Scientist: The target is a PIN domain-containing protein from Burkholderiales, possibly just one domain of it, and the binder is an 80-residue minibinder.

Target: MAASTPPAALPSFPSSAADKPAIVIDTQVVMDWLVFRDSRIQALITAVTSGTLRWLVAPPMRDEIRHVLGRGVAASYAPDLVFIEAQFDAHAQPVETIEPQPLASRLVCRDPDDQKFIDLALSSRARWLISRDKAVLALAKRARPRGLLIVTPERWSLE

Starting binder: RVDKKLFEAKRLFAEVIEDKGGDPGSSIKILKFFRYFLKRLARQVKEENGSEDTEEFIRALKEMMEKMYALMEKLKEERQ

Folding the sequences together gives this model.
Amino acid sequence: MAASTPPAALPSFPSSAADKPAIVIDTQVVMDWLVFRDSRIQALITAVTSGTLRWLVAPPMRDEIRHVLGRGVAASYAPDLVFIEAQFDAHAQPVETIEPQPLASRLVCRDPDDQKFIDLALSSRARWLISRDKAVLALAKRARPRGLLIVTPERWSLE
Amino acid sequence: RVDKKLFEAKRLFAEVIEDKGGDPGSSIKILKFFRYFLKRLARQVKEENGSEDTEEFIRALKEMMEKMYALMEKLKEERQ
Repeated sequence: MAASTPPAALPSFPSSAADKPAIVIDTQVVMDWLVFRDSRIQALITAVTSGTLRWLVAPPMRDEIRHVLGRGVAASYAPDLVFIEAQFDAHAQPVETIEPQPLASRLVCRDPDDQKFIDLALSSRARWLISRDKAVLALAKRARPRGLLIVTPERWSLE
Repeated sequence: RVDKKLFEAKRLFAEVIEDKGGDPGSSIKILKFFRYFLKRLARQVKEENGSEDTEEFIRALKEMMEKMYALMEKLKEERQ
């Protein structure tokens, strides 16, 4: 206890909670949470909804789930679009643009539909990218030296 | 009940295939998520039931998932 609290307002908690770890979640896992109500990923859901994590979402991610659900995918689960939008409004931290990664440091996904998640996670220095997609998970070893952990939702833990 | 869920899955698949306004990239994306939905449905049905009717239903869903995968691969070739 050698250090004292500074008398100035720094470093009080920033209003944006910028010191919380950030997480990026692919659309299939968001559907597990918000459409399929998968009980196996409750630890992840609790961390996001309690404000322990900064759940980063850029417009293409939000547009993707709207498009997919709007086309009738999973209609038999009766997705509640009002509830789903409210969860994004309440718990997502919006990121207006996904900055391109320099070519030398870009991790390229063989599924181009998923590249946006990898680019967001790297450009925002997210700690985790949550996915079940084999093409995304295949980047896990190369992502680790970059400080990015790519894991399934079941294997996710705060540590 | 099993037959009803299979009928609904077949109907949704036909609607996705018949969407003339979609570009190949959008169609590929929708098929990807539809296959994921079918996987989730099959898992839920297996967990909630365990009857012989359930196994036939799951087999039919897996056949549909294979057809969707083949269509996705065909559409990818048409883009290139």

What is the site like?

Colleague: It is mostly helical, with a nonpolar patch formed by the target's Met31, Phe36, Val68 and Val73 and acidic residues nearby. The binder's second helix lies across it. However plausible they sound, all structures and binding effects here are predicted, not measured.

Scientist: For the first round, is Ile30→Leu + Phe33→Leu + Phe37→Met a predicted gain, loss or neutral change?

Colleague: A loss. Binder positions 30 and 37 keep their partners, but Leu33 no longer reaches the target's Met31 and Glu64. It may fill that space less well than a ring, though the swaps can't be separated.

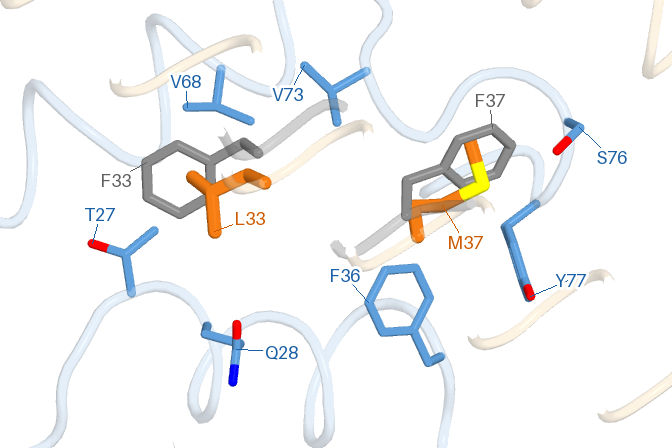
Phe33→Leu and Phe37→Met near the target's Thr27, Phe36 and Val68, with old side chains gray, new ones orange and target residues blue. Each close-up shows one of several predicted models, with close polar atoms joined by dashes; the text counts only contacts that most of the models share.

Scientist: Is Phe33→Leu + Phe34→Tyr + Arg43→Lys expected to enhance or reduce affinity?

Colleague: To reduce it greatly. Leu33 loses the target's Glu64, Tyr34 settles against its Val73, and Lys43 still faces a like charge in its Arg40. Both rounds share Leu33, making it a suspect.

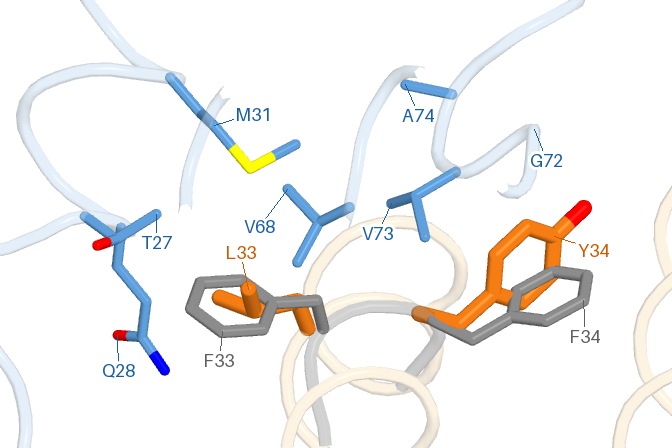
Phe33→Leu and Phe34→Tyr near the target's Met31, Val68 and Val73.

Scientist: Does Phe7→Glu + Arg40→Gln + Arg43→Tyr gain or lose predicted affinity?

Colleague: It gains, and becomes the running best. Both binder arginines sat near the target's Arg40. Gln40 trades salt bridges for hydrogen bonds to the target's Asp32 and Asp38, while Tyr43 rests against that arginine. Position 7 has no lasting contact either way. Relieved repulsion is plausible, but no swap is isolated.

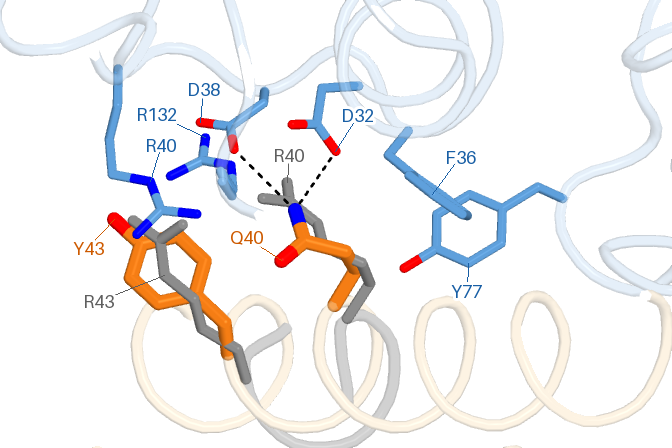
Arg40→Gln and Arg43→Tyr near the target's Asp32, Asp38 and Arg40.

Scientist: Does Ile30→Gln bind less well than the running best in the model?

Colleague: Yes, far less well. Ile30 touched the target's Val68, Arg71 and Val73. Glutamine hydrogen-bonds to Arg71 but leaves both valines, suggesting this spot needs nonpolar cover.

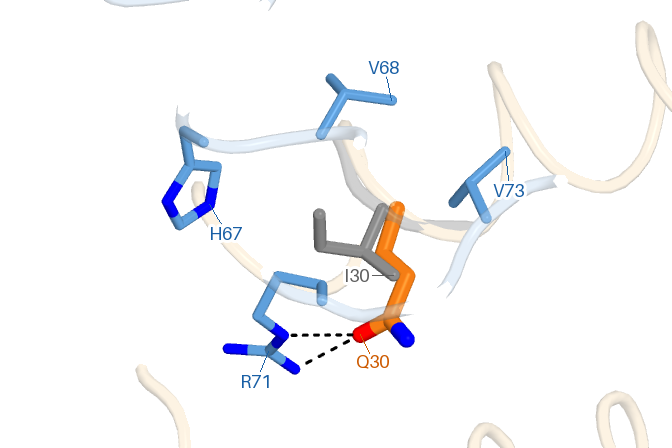
Ile30→Gln near the target's Val68, Arg71 and Val73.

Scientist: Is Asp19→Leu tolerated without loss of predicted affinity?

Colleague: Yes, with little change, so it isn't kept. This binder loop residue gives up its salt bridge to the target's Arg71, which therefore seems dispensable.

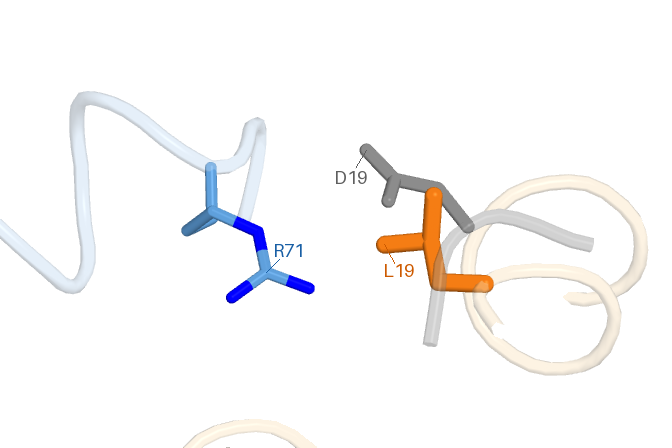
Asp19→Leu near the target's Arg71.

Scientist: How would you label Phe34→Ile: gain, loss or neutral?

Colleague: A predicted gain, and the new running best. Isoleucine only grazes the target's Val73, where phenylalanine lay against it, but the binder's Leu12 now meets Gly72 and Val73, and its Gln40 bonds to the target's Arg40. The Asp19 bridge and Ile30's contact with Val68 go. A smaller side chain may let the helices reseat.

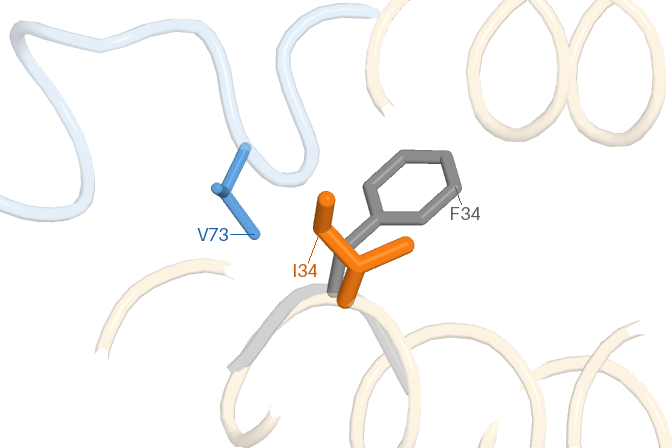
Phe34→Ile near the target's Val73.

Scientist: Should Lys5→Met + Gly25→Lys + Ile30→Leu raise or lower affinity?

Colleague: It is expected to lower it. Met5 and Leu30 keep the same partners, Lys25 loses glycine's faint contact with the target's Asp113, and the binder's Leu12 leaves Val73. These small shifts identify no culprit.

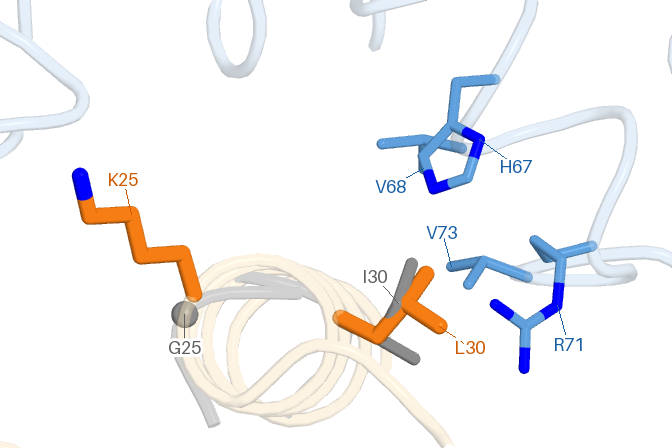
Ile30→Leu and Gly25→Lys with the target's His67, Val68, Arg71 and Val73.

Scientist: Does Leu41→Met gain or lose against the running best?

Colleague: Neither, by prediction, so leucine stays. Both side chains merely skim the target's Tyr77, methionine also brushing Ser76, which suggests a peripheral position.

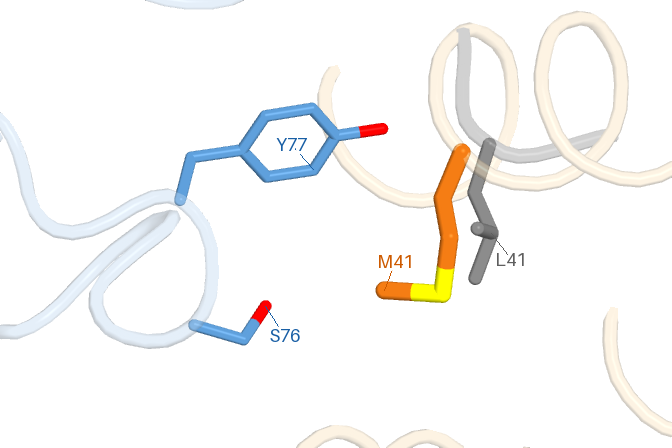
Leu41→Met near the target's Ser76 and Tyr77.

Scientist: Is Arg59→Ala predicted to bind less well?

Colleague: Yes, less well. Neither residue, on the binder's third helix, holds any contact with the target, so the interface doesn't explain it.

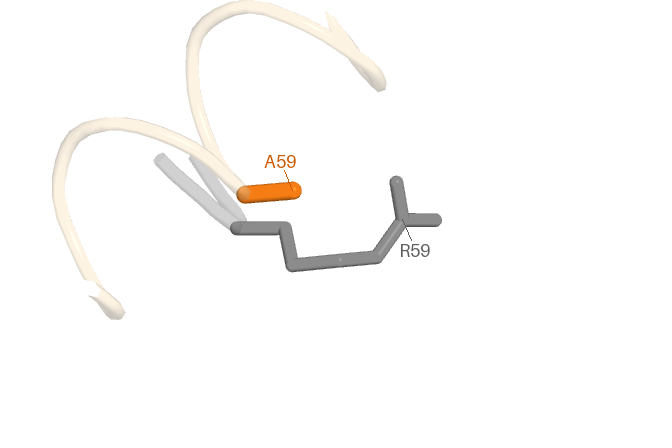
Arg59→Ala, with no target residue close enough to draw.

Scientist: Is Ala9→Phe tolerated?

Colleague: No, predicted affinity falls. The ring reaches the target's Tyr77, which alanine didn't, but the binder's Tyr36, Phe37 and Gln44 all lose contact with the target's Phe36. Added bulk on the first helix may displace the second.

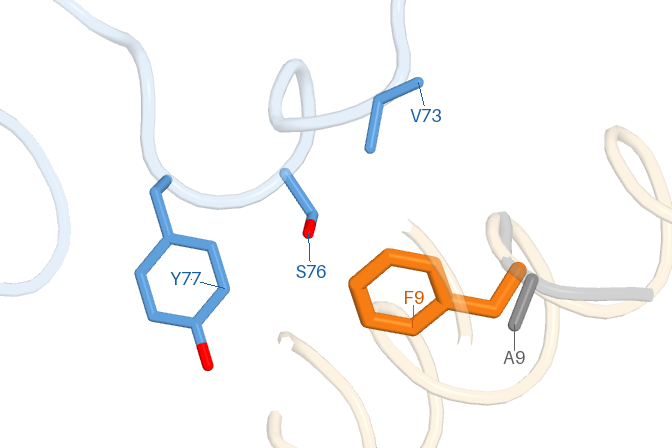
Ala9→Phe near the target's Val73, Ser76 and Tyr77.

Scientist: Gain, loss or neutral for Glu8→His + Lys29→Ser + Phe33→Asn?

Colleague: A large predicted loss, with no reliable placement of the binder. Glu8 had hydrogen-bonded to the target's backbone from Ala74 to Ser76, Lys29 paired with Glu64, and Phe33 nestled among Thr27, Met31 and Val68. Losing them together leaves their shares unknown.

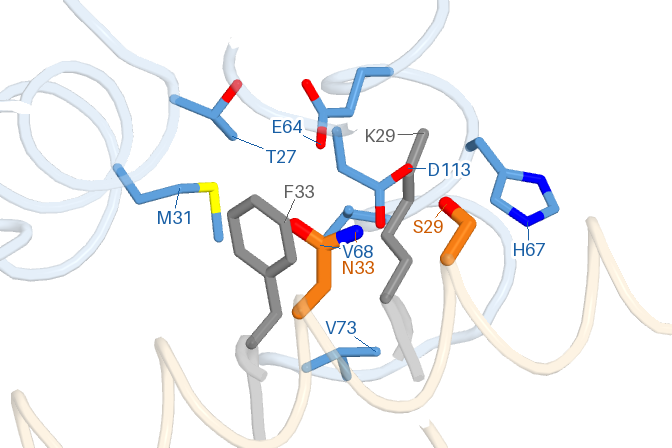
Phe33→Asn and Lys29→Ser near the target's Met31, Glu64 and Val68.

Scientist: Is Gln44→His expected to strengthen or weaken binding?

Colleague: Neither, and it isn't adopted. Glutamine hydrogen-bonds to the target's Tyr77 and Phe36 backbone. Histidine hardly touches them, so those bonds appear to add little.

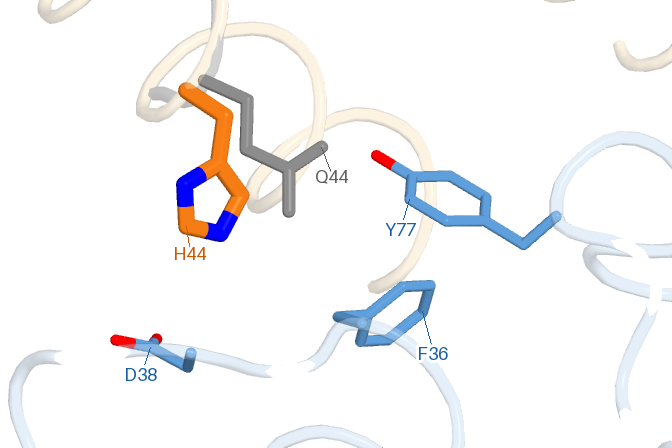
Gln44→His near the target's Phe36, Asp38 and Tyr77.

Scientist: And does Gln44→Arg gain or lose affinity?

Colleague: The prediction is again about level, so glutamine stays. Arginine keeps the backbone bond but drops the target's Tyr77, consistent with a permissive position.

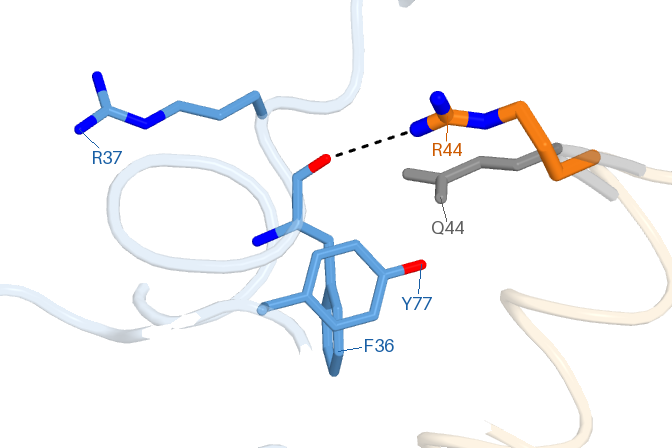
Gln44→Arg near the target's Phe36, Arg37 and Tyr77.

Scientist: Does Leu12→Gln bind less well than the running best?

Colleague: No, about as well in the model, and leucine remains. A hydrogen bond to the target's Gly72 backbone replaces contact with Gly72 and Val73. The binder's Ile34 moves against Val73, perhaps compensating.

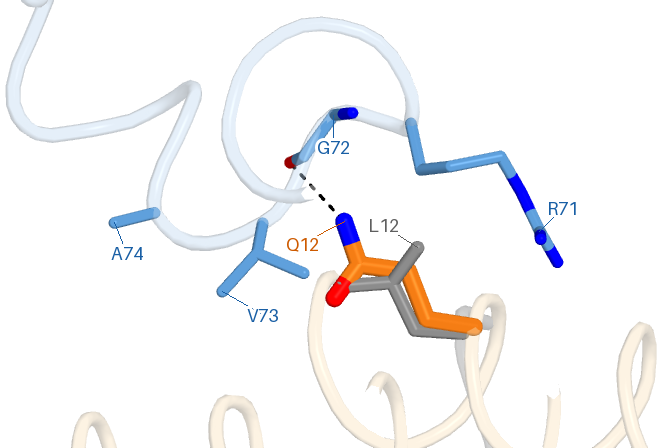
Leu12→Gln near the target's Gly72 and Val73.

Scientist: Can the binder take Lys29→Arg without losing affinity?

Colleague: No, it is predicted to weaken. Arginine forms salt bridges with the target's Glu64 and Asp113 but loses lysine's close fit against them, and the binder's Leu12 leaves Val73. Shape seems to matter alongside charge.

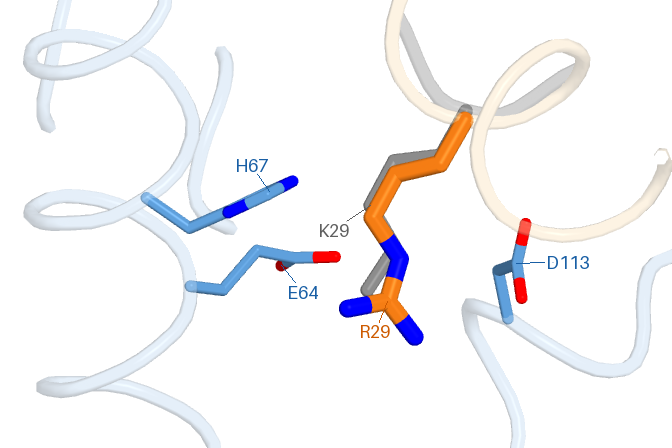
Lys29→Arg near the target's Glu64 and Asp113.

Scientist: What label does Tyr36→Arg get?

Colleague: A predicted loss. Tyrosine lay against the target's Phe36 and hydrogen-bonded to Asp32 and Arg132. Arginine bridges to Asp32, but loses Phe36 and brings positive charge near the target's Arg40 and Arg132, probably outweighing the bridge.

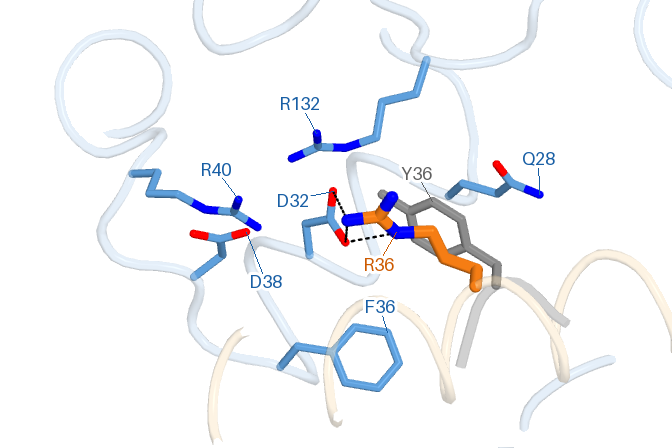
Tyr36→Arg near the target's Asp32, Phe36, Arg40 and Arg132.

Scientist: Is Lys5→Ser + Glu8→Tyr + Phe37→Asp expected to enhance or reduce affinity?

Colleague: To reduce it. Ser5 bonds to the target's Ser76, but both it and Asp37 lose Tyr77, and Tyr8 lacks glutamate's hydrogen bonds. Asp37 bonds to the Ala74 backbone yet puts a charge beside the target's Phe36. Any of these could contribute.

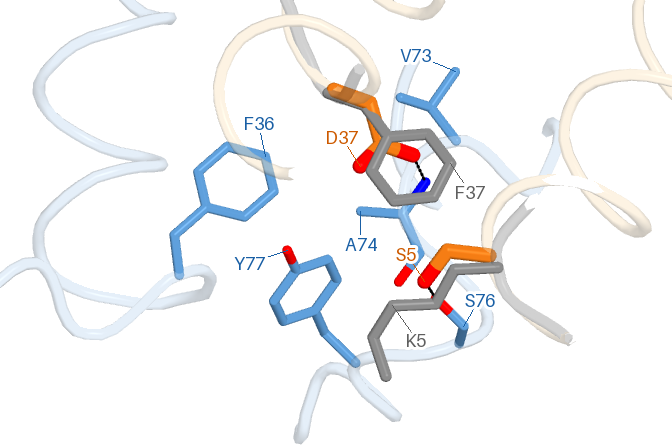
Phe37→Asp and Lys5→Ser near the target's Phe36, Ser76 and Tyr77.

Scientist: Which design is best overall?

Colleague: The one carrying Phe7→Glu + Phe34→Ile + Arg40→Gln + Arg43→Tyr. It is predicted to bind better than the start, with a confidently modelled interface.

Final binder: RVDKKLEEAKRLFAEVIEDKGGDPGSSIKILKFIRYFLKQLAYQVKEENGSEDTEEFIRALKEMMEKMYALMEKLKEERQ

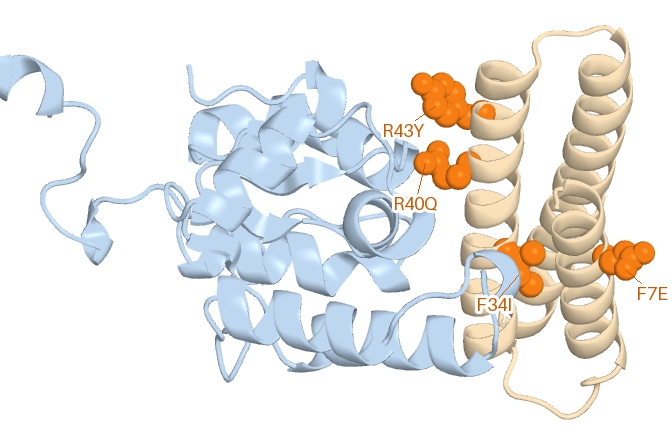
The final complex, with the target pale blue, the binder pale orange and side chains changed from the start as orange spheres.

Scientist: So what does this target want from a binder?

Colleague: On the second helix, the predictions favor lysine at 29 beside the target's Glu64, nonpolar isoleucine at 30, isoleucine over phenylalanine at 34, and tyrosine at 36. Lys32 pairs with the target's Asp111, Asp114 and Asp133, though it was never varied. They also favor Phe33 and Phe37 on the nonpolar patch, Glu8 against the target's backbone, and neutral Gln40 and Tyr43, all judged only in combined swaps.

Binder positions 12, 19, 41 and 44 tolerate the changes tried. The predictions argue against a polar residue at 30, bulk at 9, arginine at 29 or 36, and replacing Arg59 with alanine. Even near this target's acidic residues, an added salt bridge is not enough if it costs close fit or brings like charges together.